# Meeting a Surface Built Around W27: A Nanobody Tutorial

W27 is the most distinctive residue of this site. It is a large aromatic side chain on a target helix, and together with the target's V14 and F35 it forms a greasy patch that a binder can cover. The target is a DUF943 family protein from Erwinia tracheiphila, and the sequence shown may be only one domain of it. Beside W27 runs a strand, T10 to N15, whose exposed backbone can pair with a binder's backbone. Around these lie loops carrying F57, D59, Y61, E63, D74 and M75.

The binder is a nanobody. Its long CDR3 loop lies along the strand: V101 packs on W27, while Y102 and L104 pair backbone to backbone with L13 and D11. CDR2 faces the loop from F57 to Y61, and the framework residue W47 packs on Y61, M75 and L79.

Every structure and every verdict on binding here comes from computation; nothing has been measured at the bench. Residues are numbered sequentially along each chain shown, not by an antibody scheme.

The target sequence: MRDQQVCVTTDILVNNFPYTDKGKIDWWLKNKDMFKEKYGIPKPDSDGSFTVNFWDFGDGYVETDGYDRLCFSDMKPPLNCINKNSLMFVKNGKNTGMSFWVDGGIYRVKENGKTVKSNYE

The starting nanobody, which serves as the first baseline: QVQLVETGGGLVQPGGSLRLSCAASGFNFKTYNNGWARQVPGKGLEWVSYIFSGGNANYQDSVKGRFTISRDNAKSTVYLQMNSLKPEDTAVYYCATHPPVYILGSDYLSWGQGTQVTVSS

In silico complex, binder last:
């Protein structure tokens, strides 16, 4: 039976993440093989698409405030959430290719393999 | 093999103090994040305090000013100093740890076996 995969979005919590957009992208590129080998991440769906989200621990665990916080279903209230302070999204799209969504904008991997900042969303 | 062993629990009167210790082994302690959670009778498991590998700490509101989390990297030990104890602090206290990169929904959150704290006259 063929397993039909839904696009897997993986949420990763970090502290002491690089501050600069380039530093964040370089950090992923340096560590991506470790993520694949150790954790099986990214887990692409059938067309190769995926999203890996990096969130800052920030001030640590907090209570839920509704829909604006990331909450861990394997922990119970009150301190089972973090603020949604995004650091980077690593995305791969079937038609759009690899991209990095960071504070300063979107960096895309072009057809020639170079990663360049995009002037549009 | 991550191992966490809590000690220091016991029976104490309201207003008293206890110091919990969590001895850690089987991983690079100084790079991991650590916390204390508690299982209060009739409630679920809740985070009490959390300390990042870099030393920043946070606390749930009900224990701020009374509890202090700390870490000693040389002894691979996390402490929870609990002062001005109240009957509502009665719980089984668990030490927890995870790598500096934590994947939501993963099994990489590790727990000790717990130590009982009872605050009663």
């Amino acid at each position: 039976m063929r397993d039909q995969q839904v696009c897997v979005t993986t949420d990763i919590l970090v502290n002491n993440f690089p501050y600069t957009d380039k530093g964040k992208i370089d950090w992923w590129l340096k560590n991506k093989d470790m993520f694949k080998e150790k954790y099986g991440i990214p887990k692409p769906d059938s067309d190769g698409s995926f999203t890996v989200n990096f969130w800052d621990f920030g001030d640590g665990y907090v209570e839920t405030d509704g829909y604006d916080r990331l909450c861990f279903s394997d922990m119970k209230p009150p301190l089972n959430c973090i603020n949604k302070n995004s650091l980077m999204f690593v995305k791969n799209g079937k038609n759009t290719g690899m991209s990095f969504w960071v504070d300063g904008g979107i960096y895309r991997v072009k057809e020639n393999g170079k990663t360049v900042k995009s002037n549009y969303e | 093999q991550v191992q966490l062993v809590e000690t220091g629990g016991g029976l104490v009167q309201p207003g008293g103090s206890l110091r919990l210790s969590c001895a850690a082994s089987g991983f690079n302690f100084k790079t991991y994040n650590n916390g204390w959670a508690r299982q209060v009778p009739g409630k679920g498991l809740e985070w009490v305090s959390y300390i990042f590998s870099g030393g920043n700490a946070n606390y749930q509101d009900s224990v701020k000013g009374r509890f202090t989390i700390s870490r000693d990297n040389a002894k691979s030990t996390v402490y929870l100093q609990m002062n001005s104890l109240k009957p509502e602090d009665t719980a089984v206290y668990y030490c927890a740890t995870h790598p500096p990169v934590y994947i939501l929904g993963s099994d990489y959150l590790s727990w000790g076996q717990g130590t009982q704290v009872t605050v009663s006259s």

Each problem below changes the current baseline. Try to guess the outcome before reading the solution.

## CDR3 beside Y39

Problem: Y108 sits late in the binder's CDR3 and makes no steady contact with the target, though the target's Y39 is nearby. The mutant carries Y108Q, which trades an aromatic ring for a smaller, polar amide. Does this matter at a position that touches so little?

Solution: The replacement is expected to enhance affinity, and Q108 joins the baseline. The new side chain makes only a slight contact with Y39, while the binder's I103 now also packs on the target's F35. A plausible reading is that the smaller side chain lets its neighbors settle better, but contacts this modest explain the gain only in part.

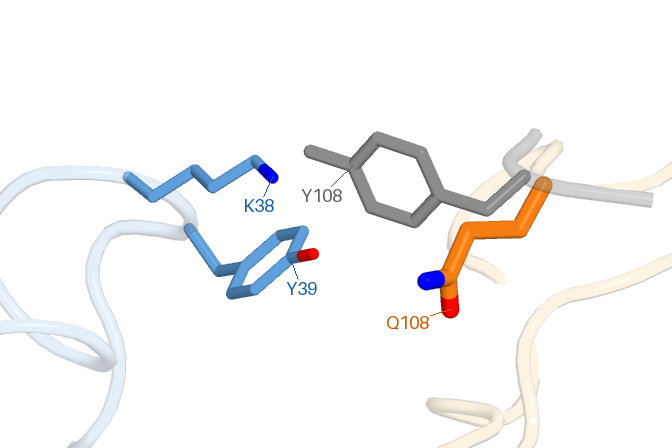
Close-up of Y108Q, with the old side chain in gray, the new one in orange and the target's K38 and Y39 in blue. Here and below, any dashes link polar atoms that lie close in one sampled model; the text counts only contacts that most of the models share.

## CDR2 facing F57 and D59

Problem: In the baseline, F52 of the binder's CDR2 packs on the target's F57 and G60. The mutant carries F52W, which puts a still larger aromatic side chain in the same place. Does more surface help?

Solution: Hardly any change in affinity is predicted, so F52 stays. W52 packs on D59 and Y61 as well as F57 and G60, yet the longer list of contacts brings no expected benefit. Extra aromatic bulk is probably not what this spot lacks.

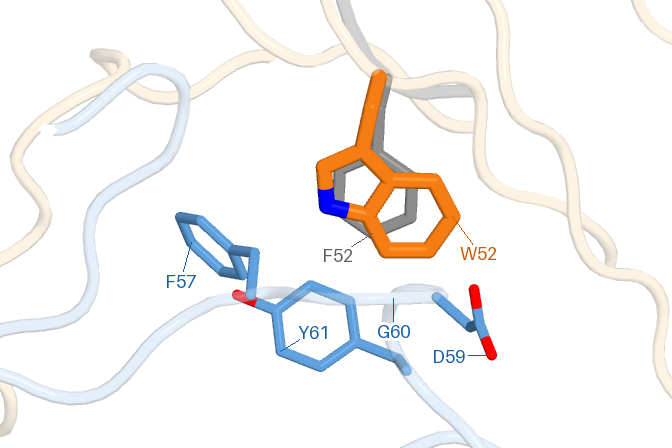
Close-up of F52W with the target's F57, D59, G60 and Y61.

Problem: N56, also in CDR2, has no steady partner on the target, although the acidic D59 is close. The mutant carries N56H, which swaps a small amide for a ring that can sometimes carry positive charge. Is that enough to engage D59?

Solution: The predicted effect is close to neutral, and N56 is kept. H56 only grazes D59. With so slight a contact, a small effect is no surprise.

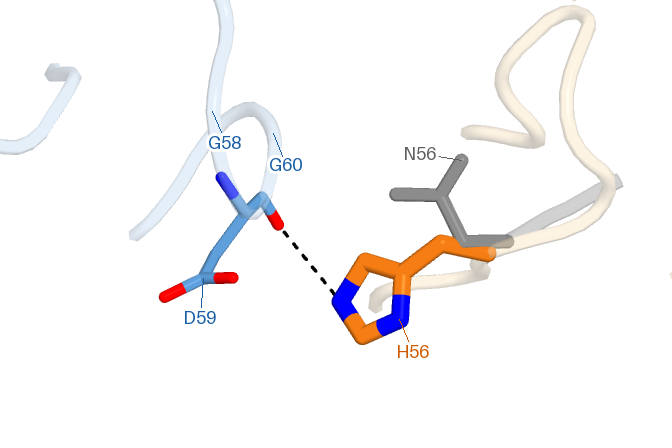
Close-up of N56H with the target's G58, D59 and G60.

Problem: Return to F52, which still packs on F57 and G60. This time the mutant carries F52A, which removes the ring and leaves a single methyl group. What becomes of this side of the interface?

Solution: The predicted effect is positive, and A52 enters the baseline beside Q108. A52 still packs on F57, though it gives up G60. Elsewhere in the binder, N33 now packs on F57, N56 hydrogen-bonds to D59, and P100 forms a backbone-to-backbone hydrogen bond with N15. The likely reason is size: a small residue seems to leave room for its neighbors to reach the target.

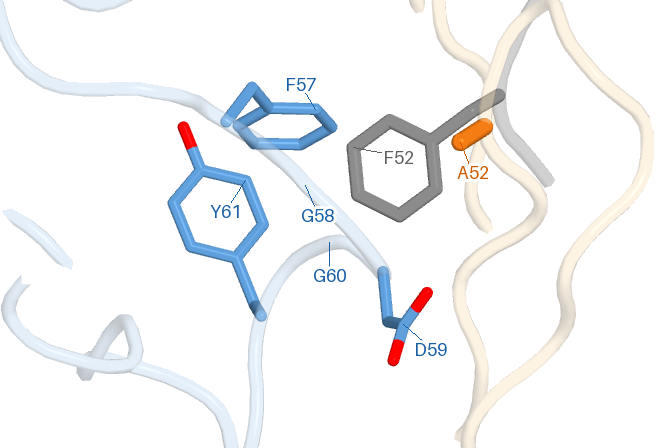
Close-up of F52A with the target's F57, G58, D59, G60 and Y61.

## CDR3 along the strand, and its neighbors

Problem: Y102 lies in the middle of CDR3. Its backbone hydrogen-bonds with the backbone of the target's L13, and its side chain packs on L13 too. The mutant carries Y102T, a much smaller polar side chain. Is the backbone pairing enough?

Solution: The replacement is expected to reduce affinity, so Y102 remains. T102 keeps the backbone hydrogen bond with L13 but loses the packing. Threonine is probably too small to replace the surface that tyrosine offers.

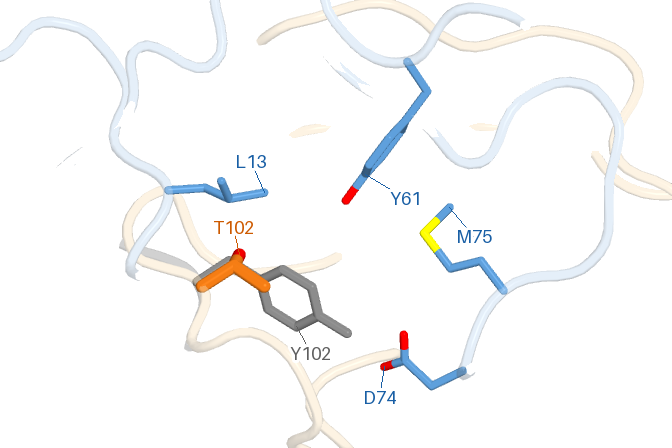
Close-up of Y102T with the target's L13, Y61, D74 and M75.

Problem: At the same position, with the same contacts to L13 at stake, the mutant now carries Y102I. Isoleucine is greasier and bulkier than threonine but has neither ring nor hydroxyl. Can it stand in for tyrosine?

Solution: The predicted effect is strongly negative, and Y102 stays again. The model gives no dependable placement for this mutant, so there are no new contacts to read. The size of the loss therefore goes unexplained, beyond the hint that a hydrophobic side chain alone does not do tyrosine's job here.

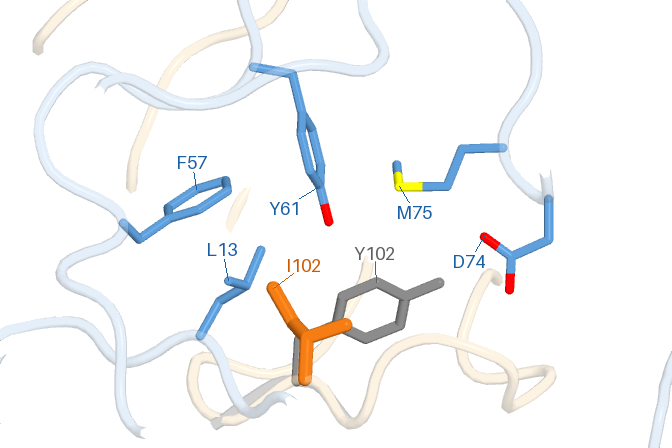
Close-up of Y102I with the target's L13, F57, Y61, D74 and M75.

Problem: N58 of CDR2 uses its side chain to hydrogen-bond to the backbone of the target's D59 and Y61. The mutant carries N58Y, which offers a large ring and a hydroxyl in place of the compact amide. Which serves better?

Solution: The mutant is expected to bind less well, so N58 is retained. Y58 packs on Y61 and still hydrogen-bonds to its backbone, but the bond to D59's backbone is gone. Y50 gains packing on G60 and Y102 a hydrogen bond to D74. Against that, N56 loses its hydrogen bond to D59, Q60 its packing on P78, and D61 its backbone hydrogen bond to E63. The larger side chain probably costs more in its surroundings than it earns.

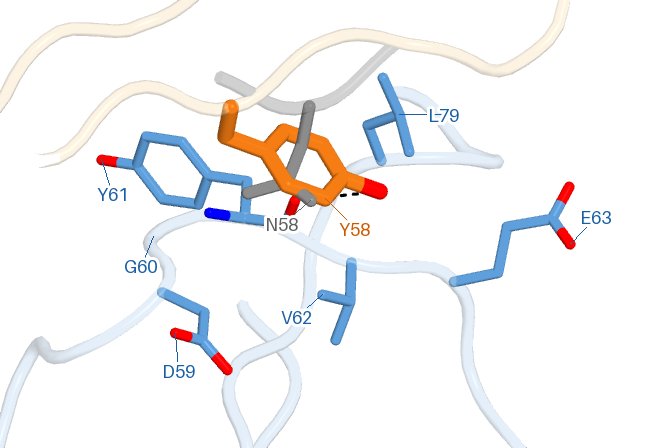
Close-up of N58Y with the target's D59, G60, Y61, V62, E63 and L79.

Problem: V101 is the CDR3 residue that covers the greasy patch, packing on the target's V14, W27 and F35. The mutant carries V101I, which is one carbon larger and just as hydrophobic. Does the patch welcome the extra bulk?

Solution: Affinity is predicted to stay about where it was, and V101 is kept. I101 still packs on V14 and F35, though its packing on W27 is no longer seen. The two side chains are so alike in character that a near tie is reasonable.

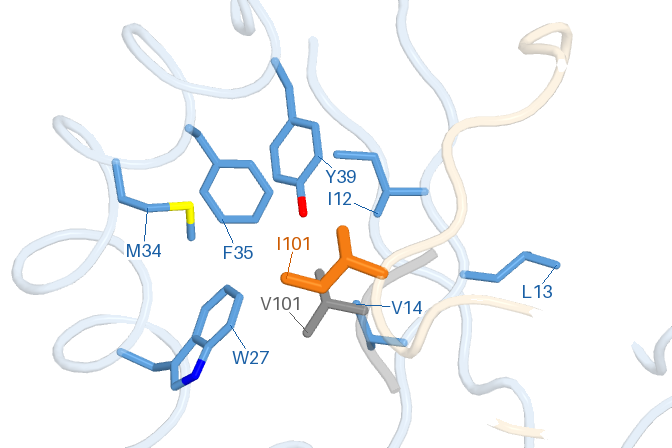
Close-up of V101I with the target's I12, L13, V14, W27, M34, F35 and Y39.

Problem: Y102 comes up once more, with its packing on L13 and its backbone pairing there. The mutant carries Y102W, which keeps an aromatic side chain but makes it larger and removes the hydroxyl. Is aromatic character sufficient?

Solution: The predicted effect is negative, so tyrosine holds its place. W102 keeps both contacts with L13 and adds packing on Y61, while Y50 gains packing on G60. Nothing in these contacts accounts for the loss; on paper the mutant touches more of the target.

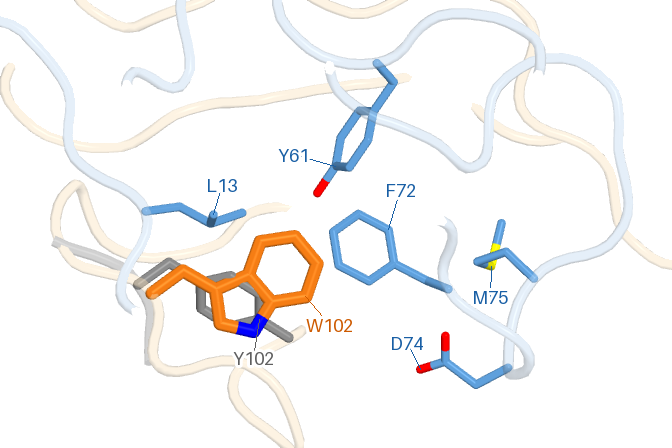
Close-up of Y102W with the target's L13, Y61, F72, D74 and M75.

Problem: L104, further along CDR3, pairs backbone to backbone with the target's D11 and packs on D11, L13 and F72. The mutant carries L104V, a slightly smaller hydrophobic side chain. Is anything lost by trimming it?

Solution: The replacement is expected to enhance affinity, and V104 joins Q108 and A52 in the baseline. The listed contacts are identical before and after, so they do not explain the gain. A slightly easier fit for the smaller side chain is possible, but it is only a guess.

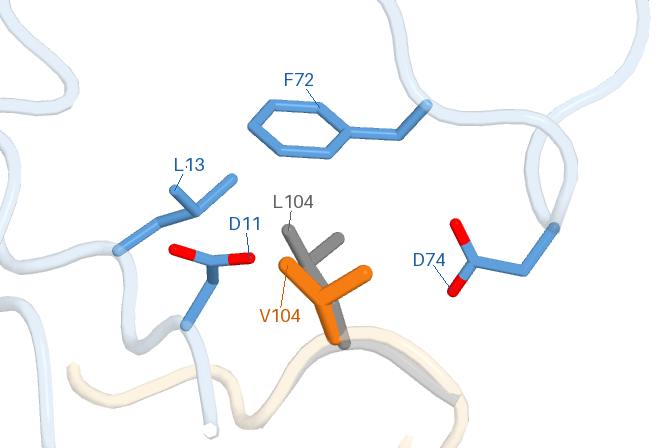
Close-up of L104V with the target's D11, L13, F72 and D74.

## From the D59 loop back to the strand

Problem: Two CDR2 replacements now arrive together, N56Y and Y59H. In the baseline, N56 hydrogen-bonds to the target's D59 and packs on it, while Y59 makes only light contact with E63 and L79. What does the pair do?

Solution: The predicted effect of the pair is positive, and both Y56 and H59 are carried forward. Y56 packs on D59 without the hydrogen bond, and H59 touches E63 and L79 as lightly as Y59 did. In the framework, L45 now packs on M75 and pairs backbone to backbone with K76; W47 gains packing on Y61 and loses K76. These framework contacts may contribute, but this mutant cannot show which replacement deserves the credit.

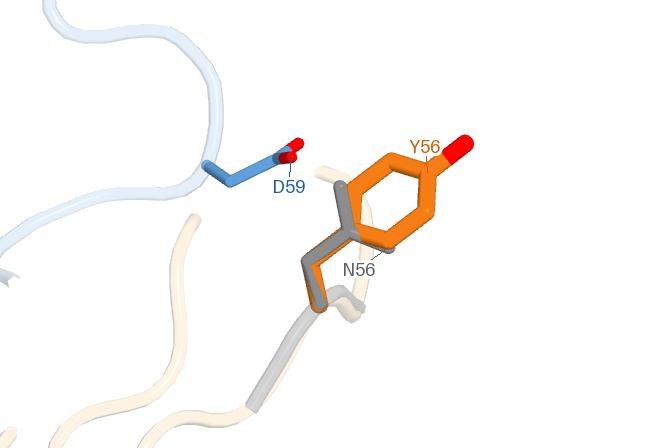
Close-up of N56Y with the target's D59.

Problem: H98 opens the contacting part of CDR3. It packs on the target's F57 and Y61 and also hydrogen-bonds to Y61. The mutant carries H98I, which gives up polarity for a purely hydrophobic side chain. Is the hydrogen bond worth more than the grease?

Solution: The mutant is expected to bind better, and I98 becomes part of the baseline. I98 packs on F57 alone, having lost both contacts with Y61. N58 no longer hydrogen-bonds to D59's backbone, while Q60 gains packing on L79. The probable reason is that a nonpolar side chain suits the aromatic F57 well enough to outweigh the lost polar contact.

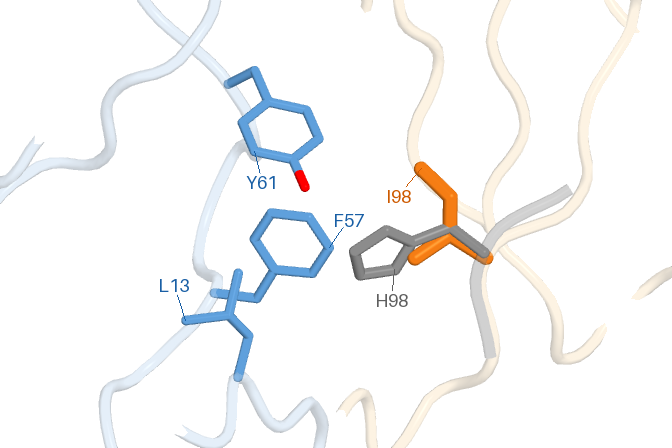
Close-up of H98I with the target's L13, F57 and Y61.

Problem: V104 now holds the place beside D11, L13 and F72, with its backbone paired to D11. The mutant carries V104Q, a longer, polar side chain that could find a hydrogen bond. Does polarity pay here?

Solution: The replacement is expected to reduce affinity, so V104 stays. Q104 keeps the backbone pairing and does gain a hydrogen bond and packing with Y61, but it loses L13. In the framework, L45 loses both its contacts, with M75 and K76, and W47 lets go of M75. A polar amide is probably a poor match for the hydrophobic L13 and F72.

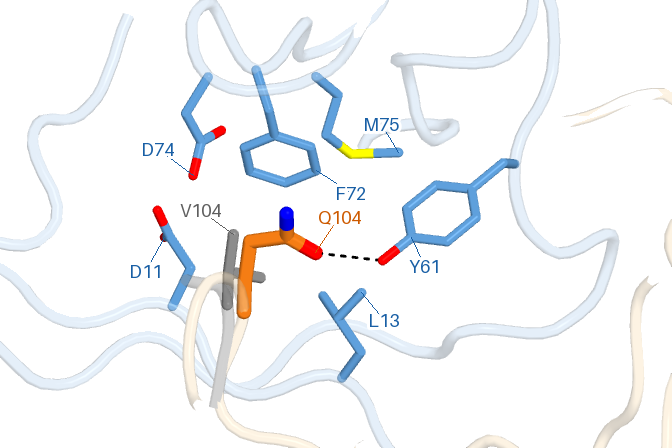
Close-up of V104Q with the target's D11, L13, Y61, F72, D74 and M75.

Problem: Y56 packs on D59 in the current baseline. The mutant carries Y56N, which restores the original asparagine while leaving H59 in place. Is the tyrosine needed?

Solution: No real shift in affinity is predicted, and Y56 is kept. N56 trades packing for a hydrogen bond to D59, N58 regains its bond to D59's backbone, and Q60 loses L79. The likely reading is that either side chain can satisfy D59 in its own way. It also hints that N56Y was not the main source of the earlier pair's gain, although the baseline has since acquired I98.

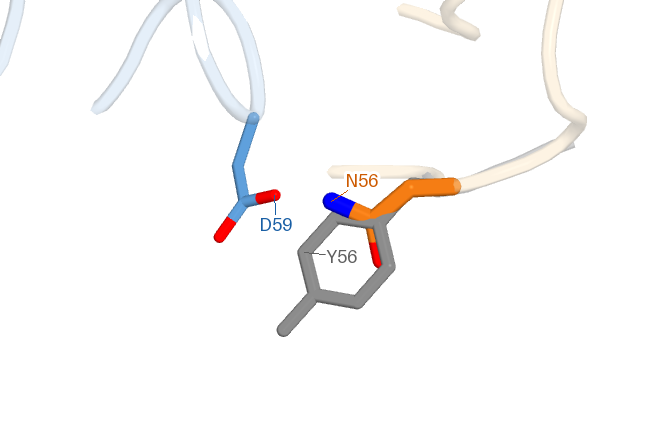
Close-up of Y56N with the target's D59.

Problem: Finally, back to the W27 patch, where V101 packs on V14, W27 and F35. The mutant carries V101F, a large aromatic side chain facing other aromatics. Does it cover the patch better?

Solution: The predicted effect is negative, so V101 remains. F101 packs on M34, F35 and Y39 instead, abandoning V14 and W27. Q60 also loses its packing on L79, and Q108 its hydrogen bond to Y39. The ring is probably too large for the place valine fills.

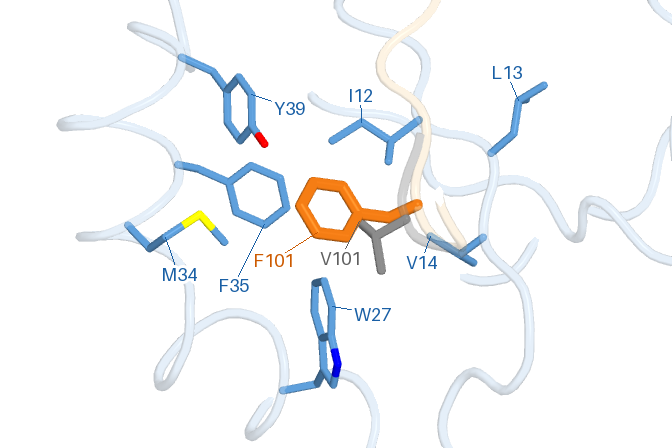
Close-up of V101F with the target's I12, L13, V14, W27, M34, F35 and Y39.

## The finished interface

The overall best design is the last baseline, which carries Y108Q, F52A, L104V, N56Y, Y59H and H98I. Its predicted affinity is far better than that of the starting nanobody, and the model of its interface is a confident one.

The final nanobody sequence: QVQLVETGGGLVQPGGSLRLSCAASGFNFKTYNNGWARQVPGKGLEWVSYIASGGYANHQDSVKGRFTISRDNAKSTVYLQMNSLKPEDTAVYYCATIPPVYIVGSDQLSWGQGTQVTVSS

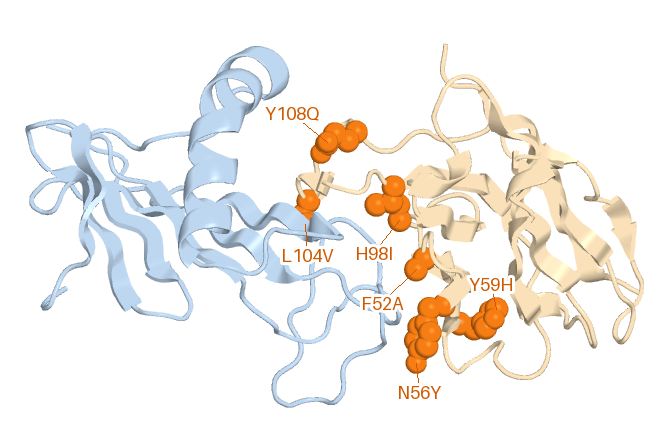
The whole final complex, with the target in pale blue, the binder in pale orange, and the side chains that differ from the start as orange spheres.

## What this target wants from a binder

The predictions favor a CDR3 that lies along the target's strand, with its backbone paired to D11, L13 and N15 and its side chains matched to what lies beneath. Position 101 wants a compact hydrophobic residue over V14, W27 and F35: valine and isoleucine come out level, while phenylalanine is worse. Position 102 wants tyrosine. Threonine, isoleucine and tryptophan all lose, so neither the backbone pairing, nor grease, nor an aromatic ring is enough by itself. Position 104 favors valine over leucine and does poorly with polar glutamine, even when that glutamine finds a new hydrogen bond. Position 98 favors isoleucine against F57 over a histidine bonded to Y61.

In CDR2, position 52 does best small: alanine beats phenylalanine, and tryptophan adds nothing. Position 58 favors a compact asparagine that can reach the target's backbone, and tyrosine is worse. Position 56 is forgiving, since histidine matches asparagine in the early baseline and asparagine matches tyrosine in the later one. The value of H59 remains uncertain because it was never tested alone. At the edge near Y39, glutamine at 108 is favored over tyrosine.

The main thing to avoid is adding bulk or contacts for their own sake: several larger side chains touch new target residues without any predicted gain. One untested concern remains, as the binder's D61 sits close to the target's E63, and the two carry like charge.